# Mutating a minibinder against the Holliday junction nuclease RuvC

A tryptophan on an exposed strand sits at the centre of this site on bacterial RuvC, the enzyme that resolves Holliday junctions. The 64-residue starting minibinder paired two short strands with the target's backbone and laid a helix alongside. Every structure, and every verdict on whether binding rose, fell or held, came from computation rather than measurement.

Target sequence: MTITIGIDPGVSGAIAVVNAANEVLVWDMPTIEVRGKRRISARHLRDLLVDIGPAVMVVVEDVQGVQGSGATSAFSFGRGCGVIEGVLAGLDRPTTYVAPQRWTKDLGVGSDKGAHRLAAQRLWPLDDLFSRVKDDGRADAALLAHWWMRGLG

Starting binder: MVRVTFPPPYVSGVGELADLAEEVGERMARKLEALAREEGVEVVFDKEEQERLMRERKARRAAA

Predicted structure:
């Protein structure tokens, strides 16, 4: 089976799998909560990626920060990004990192999260995967994998 | 208290990725159930939602 994986980082992110038959499979990011603080679960992210199996490429969004975030929020986001990078490296997965500006320009969707969801809905219309505001991470993860599979990267 | 959240997958289509979703879902469910039993970790895994998604996927496959 030939698959491409897209990852939208963060606790509200997602892991998407796409194939050449234009199918999509999405998990919301596995998380762990310790003393009221939610983090990406390194263990369950690893187990998920192992069970999915090898991909031609794992495409990770290279996010440089969150607008309006303070130092604590930026640190927590950076920790999560580091977990993703470490897990992928430990599994020896082929990985590329791509800035939002590049993949959004190549797909013609711009920076509007509503447009990202609409683009994903057009590509994969059968399920209501991408219709809600909270589905931004699912849409971005799926579009990242789609972007690579189309040869745009 | 440690709480682990692992939502069920969402899949479009009835082919290879639907099969993969089922296989991965079964393996992950077993791992999460074992973790909850052996380590006393609260696991948020909605079994009813997983079963509902599996039924919908089977129905789509039969119609294809």

All mutations were in the binder, and each variant was built on and compared with the working design, meaning the best one so far.

## Ser12Asn + Glu16Gln

Ser12, in the binder's second strand, paired with the backbone of target Val24. Glu16, in the first helix, touched target Met1 and hydrogen-bonded through its backbone to target Glu23. The predicted effect was positive, and this became the working design.

Gln16 made the same contacts as before. Asn12 kept the pairing, reached target Trp124 and Leu126, and hydrogen-bonded to the latter's backbone. That extra hold on a target loop was the likelier source of the gain.

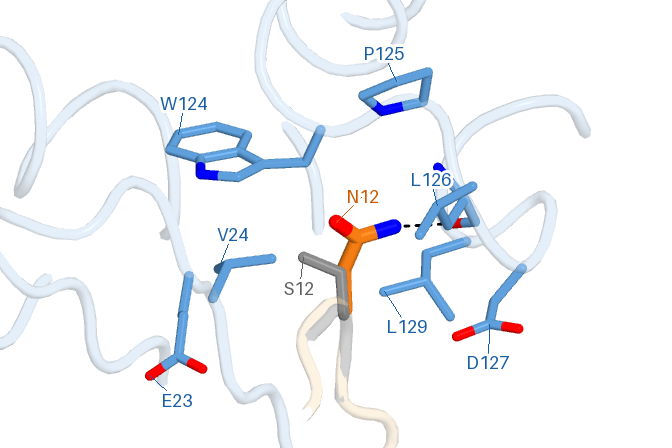
Ser12Asn near target Val24, Trp124 and Leu126, with the old side chain gray, the new one orange and target residues blue. The close-ups each come from a single predicted structure, whose polar contacts are dashed; the text follows the consensus of the predictions, so the two can differ.

## Arg3Lys + Tyr10Arg

Arg3, in the first strand, paired with target Glu33. Tyr10, in the second, paired with target Val26 and lay against target Leu129 and Arg138. Computed binding went up, so both mutations stayed.

The pairings and the Leu129 contact survived, but Arg10 brought a positive charge close to target Arg132 and Arg138. That would normally be unfavorable, so the contacts did not explain the gain.

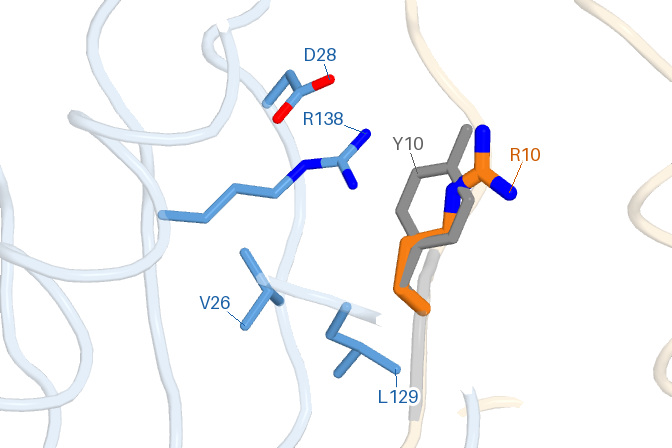
Tyr10Arg beside target Val26, Leu129 and Arg138.

## Met1Arg + Val2Asn

At the binder's N-terminus, Met1 grazed target Glu33, Val34 and Arg35, while Val2 rested on target Ile32 and Val34. The variant was expected to be a weaker binder and was dropped.

Arg1 found no steady partner, and Asn2 kept only Ile32. Polar side chains probably suited this hydrophobic patch less well.

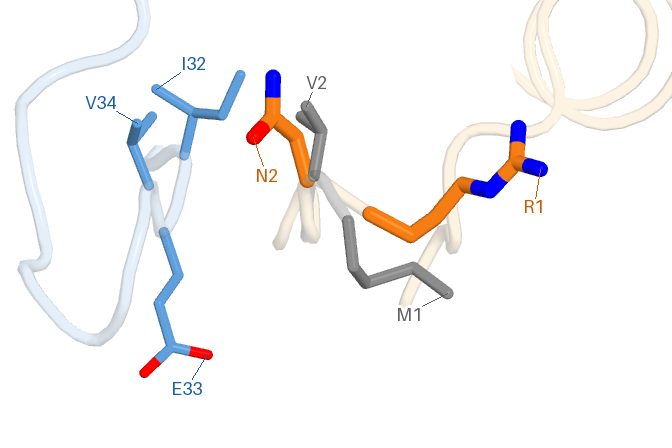
Met1Arg + Val2Asn next to target Ile32, Glu33 and Val34.

## Val14Ile + Met28Asn

Val14, in the loop before the first helix, brushed target Glu23. Met28, within that helix, leaned on target Asp47. This pair was inferior by the score and was discarded.

Ile14 made a backbone hydrogen bond to Glu23, but Asn28 had no lasting contact, and binder Val24 and Lys31 lost packing nearby. A short polar residue at 28 may have left the helix poorly seated.

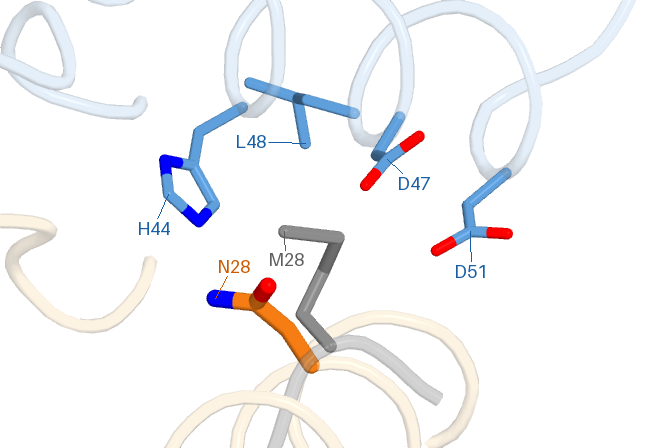
Met28Asn facing target His44, Asp47, Leu48 and Asp51.

## Met1Tyr + Leu35Ile

Met1 lightly touched target Glu33 through Arg35, and Leu35, in the first helix, just reached target His44. Computed binding went down sharply, and neither mutation was kept.

Tyr1 remained peripheral and Ile35 met target Arg43, while binder Val2 lost target Val34 and binder Val24 lost target Ile52. These small shifts did not account for so large a fall.

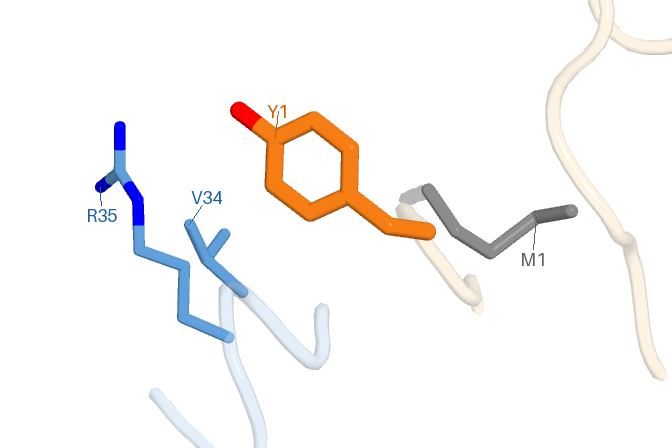
Met1Tyr near target Val34 and Arg35.

## Gln16Glu + Met28Ile

Gln16 contacted target Met1 and Glu23, and Met28 lay against target Asp47. The variant was superior by the score and replaced the working design.

The restored Glu16 kept the same contacts. Ile28 packed against the central Trp27 of the target, and binder Arg27 gained a salt bridge to target Asp51. A branched hydrophobic side chain plausibly fitted well here, although its share of the gain was not isolated.

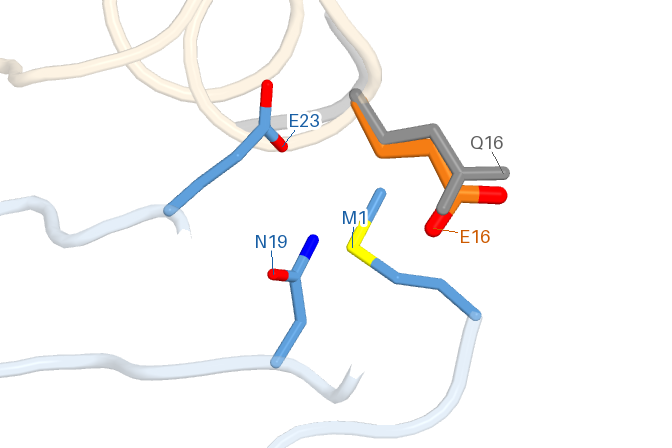
Gln16Glu beside target Met1, Asn19 and Glu23.

## Lys3Phe + Leu17Ser

Lys3 now formed a salt bridge with target Glu33 in addition to its strand pairing. Leu17, early in the first helix, nestled among target Val17, Val18, Asn19, Glu23, Val24 and Leu25. The predicted effect was strongly negative, and the variant was rejected.

No reliable bound arrangement emerged. Serine would leave the largely hydrophobic hollow underfilled, and phenylalanine cannot form the salt bridge, so either could have contributed.

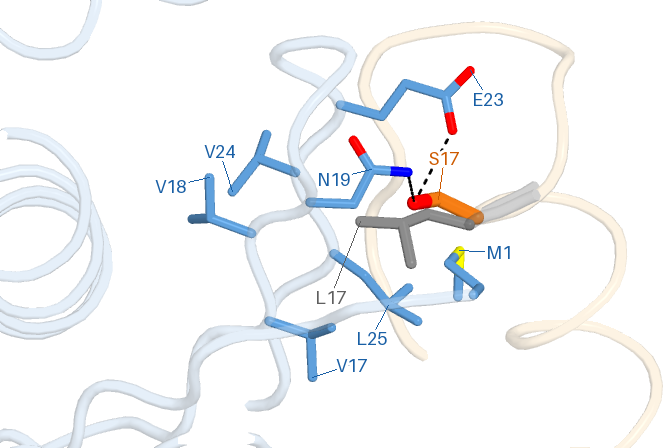
Leu17Ser among target Val17, Asn19, Glu23, Val24 and Leu25.

## Pro7Lys + Ala18Val

Pro7, in the loop between the binder's strands, touched target Asp28. Ala18, in the first helix, had no steady target contact. This variant was expected to be a stronger binder and was carried forward.

Lys7 kept the packing and added a salt bridge to Asp28, while Val18 stayed off the interface. The new charge pair was the most plausible explanation.

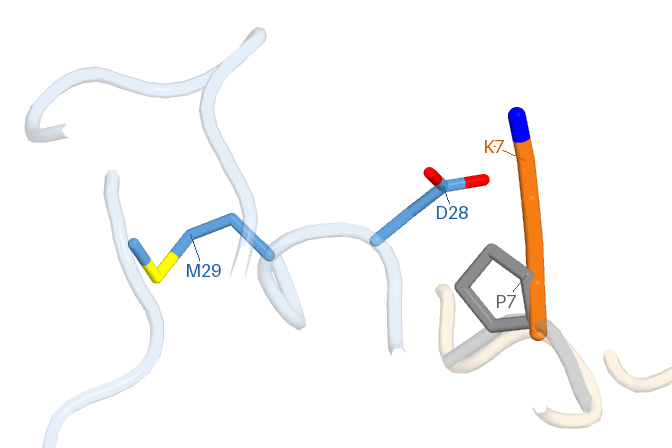
Pro7Lys next to target Asp28 and Met29.

## Ile28Val + Arg60Met

In the working design, Ile28 rested on target Asp47, and Arg60, in the second helix, formed a salt bridge with target Asp127. Computed binding fell, so the working design stood.

Val28 only skimmed target Asp51. Met60 traded its salt bridge for packing on target Leu126, though binder Arg57 took over Asp127. With that charge pair replaced, the shorter reach at 28 looked the likelier cost.

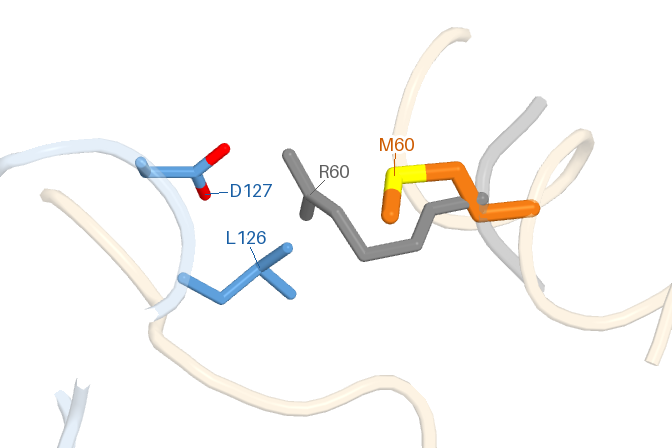
Arg60Met beside target Leu126 and Asp127.

## Arg10His + Val24Arg

Arg10 paired with target Val26 and touched target Leu129. Binder Val24, in the first helix, packed against target Trp27, Asp51 and Ile52. The result was far inferior by the score and was set aside.

The model could not place this binder with confidence. Forcing a long, charged arginine into valine's snug position probably disrupted packing, though His10 could not be cleared of blame.

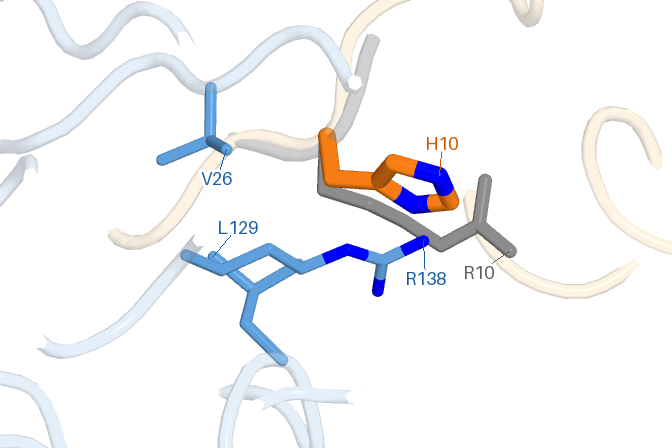
Arg10His near target Val26, Leu129 and Arg138.

## Glu16Gln + Leu20Asn

Glu16 contacted target Met1 and Glu23. One helical turn later, Leu20 sat against target Met1, Leu25 and Ile52. A much weaker binder was predicted, and the pair was abandoned.

There was no dependable complex to inspect. Gln16 had been accommodated in earlier working designs, which pointed to Asn20, a polar amide among hydrophobic neighbors.

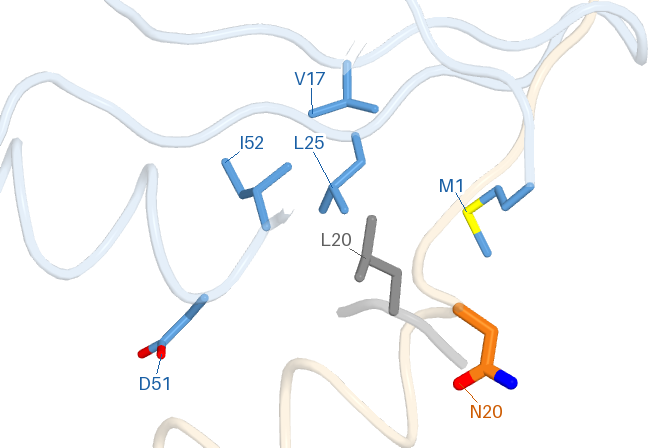
Leu20Asn, laid onto the earlier design's pose, near target Met1, Leu25 and Ile52.

## Lys3Phe + Leu20Asn

Lys3 held target Glu33 by backbone pairing, packing and a salt bridge, and Leu20 covered target Met1, Leu25 and Ile52. Computed binding dropped steeply, leaving the working design unchanged.

Again the binding mode was unresolved. The recurrence strengthened the case against Asn20 but revealed little about Phe3 on its own.

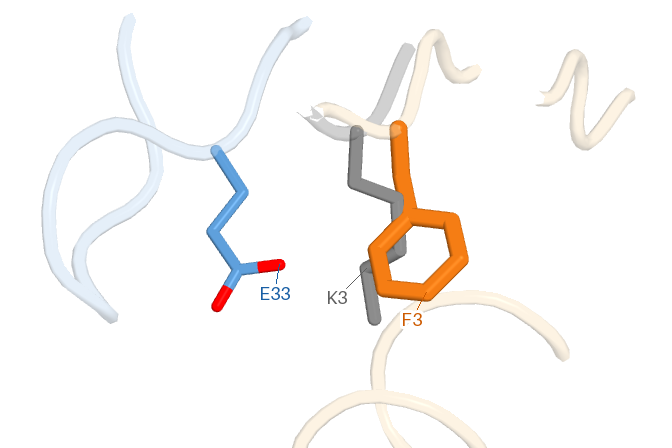
Lys3Phe beside target Glu33.

## Val2Pro + Arg57Ala

Val2 lay on target Ile32, while Arg57, in the second helix, had no consistent partner on the target. The predicted effect was positive, and both mutations entered the working design.

Pro2 kept the Ile32 contact and Ala57 stayed clear of the target. Elsewhere, binder Asn12 gained a hydrogen bond to the backbone of target Trp124, and binder Glu39 a salt bridge to target Arg43. Proline may have stiffened the terminus while preserving a nonpolar contact.

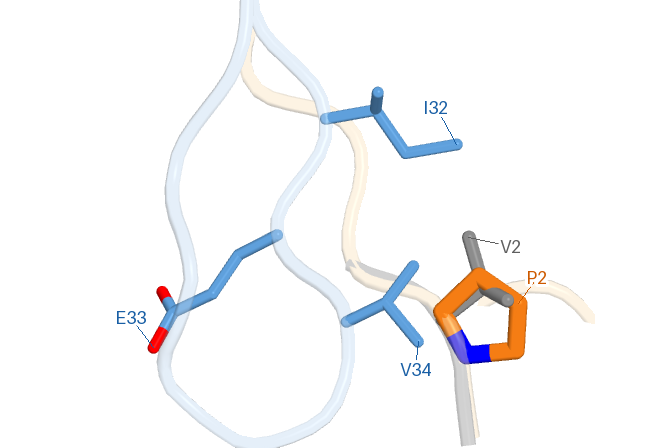
Val2Pro next to target Ile32, Glu33 and Val34.

## Leu17Glu + Glu39Gln

Leu17 filled the hollow around target Val17, Val24 and Leu25. Glu39, in the first helix, was salt-bridged to target Arg43. The variant was expected to bind far more weakly and was not kept.

No convincing complex was found. Glu17 would put a negative charge in a hydrophobic spot beside target Glu23, probably a greater cost than losing a salt bridge that had come and gone between designs.

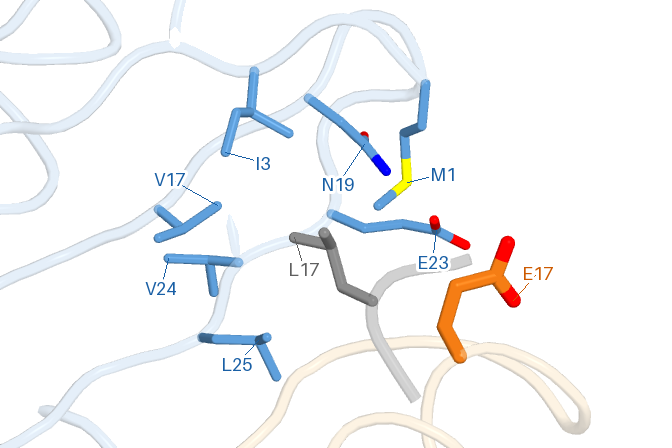
Leu17Glu among target Val17, Glu23, Val24 and Leu25.

## Arg10Asn + Asn12Pro

Both positions belonged to the second strand. Arg10 paired with target Val26, and Asn12 paired with target Val24 while holding the loop at target Trp124 and Leu126. The predicted effect was large and negative, so the variant was dropped.

Asn10 kept its pairing and shed the like-charge neighbors. Pro12 touched target Val24 and Leu129 but lost both the pairing and the loop contacts. Proline has no backbone NH to donate, which likely undermined the strand.

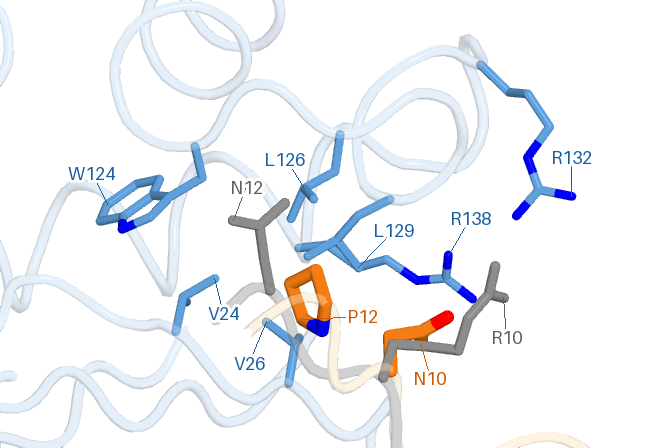
Arg10Asn + Asn12Pro near target Val24, Val26, Trp124, Leu126 and Leu129.

## Lys3Ile + Leu17Arg

Lys3 was salt-bridged to target Glu33, and Leu17 packed around target Val17, Val24 and Leu25. By the score this variant was greatly inferior, and it went no further.

Its placement on the target was uncertain. Serine, glutamate and arginine at 17 had each accompanied a collapse, suggesting a need for hydrophobic bulk, although each came with a mutation that removed a salt bridge.

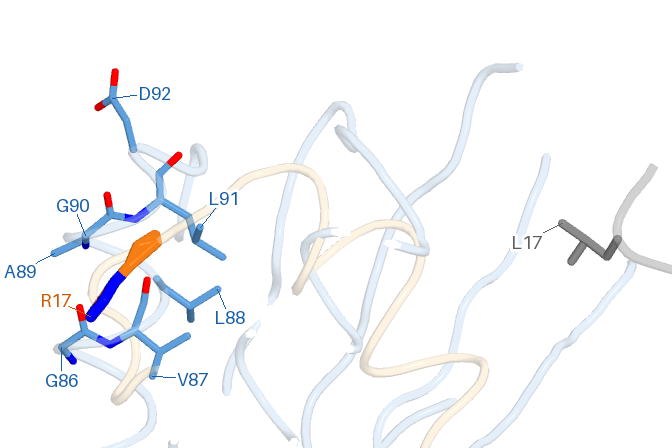
Leu17Arg, laid onto the earlier design's pose, with target residues Gly86 through Asp92 drawn.

## Ile28Val + Leu32Lys

Along the first helix, Ile28 touched target Asp47 and Leu32 made glancing contact with target His44. Computed binding went down, and the variant was discarded.

Lys32 packed on His44 and hydrogen-bonded to it, but Val28 again lost Asp47 and only grazed target Asp51. Both Val28 variants fell, consistent with valine being too short here.

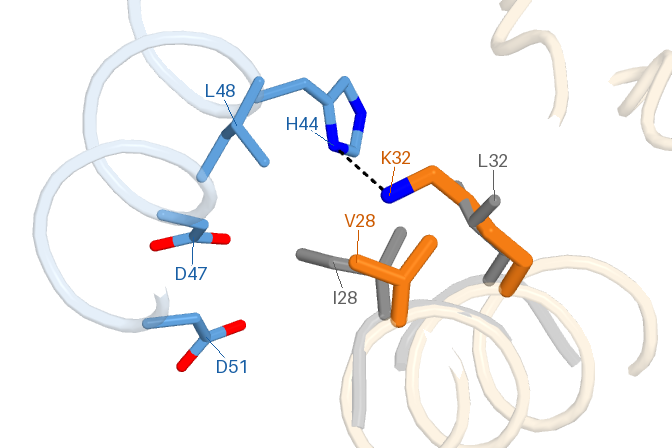
Ile28Val + Leu32Lys facing target His44, Asp47, Leu48 and Asp51.

## What this target wants from a binder

The best design carried Val2Pro + Arg3Lys + Pro7Lys + Tyr10Arg + Ser12Asn + Ala18Val + Met28Ile + Arg57Ala. It was predicted to bind far better than the start, with a confidently modelled interface.

Final binder: MPKVTFKPPRVNGVGELVDLAEEVGERIARKLEALAREEGVEVVFDKEEQERLMREAKARRAAA

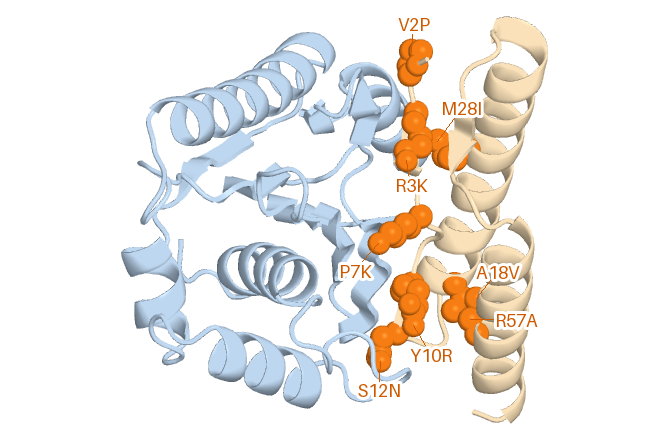
The final complex, with the target pale blue, the binder pale orange and side chains that differ from the start as orange spheres.

Mutations always came in pairs, so preferences at single positions remain inferences. The predictions favored backbone pairing from binder positions 3, 5, 10 and 12 to target Glu33, Thr31, Val26 and Val24, with asparagine at 12 also reaching the Trp124 loop.

They also favored a hydrophobic helix face: Leu17 and Leu20 over target Leu25, and binder Val24 against target Trp27, with isoleucine at 28. Binder Phe6, never varied, packed on the same tryptophan. Around this core, the favored design matched charges, with binder Lys3, Lys7, Lys31 and Arg60 meeting target Glu33, Asp28, Asp51 and Asp127, and binder Glu39 meeting target Arg43.

The predictions argued against polar or charged side chains at binder positions 17, 20 and 24, proline at 12 and shorter residues at 28, and more tentatively against a polar residue at 2.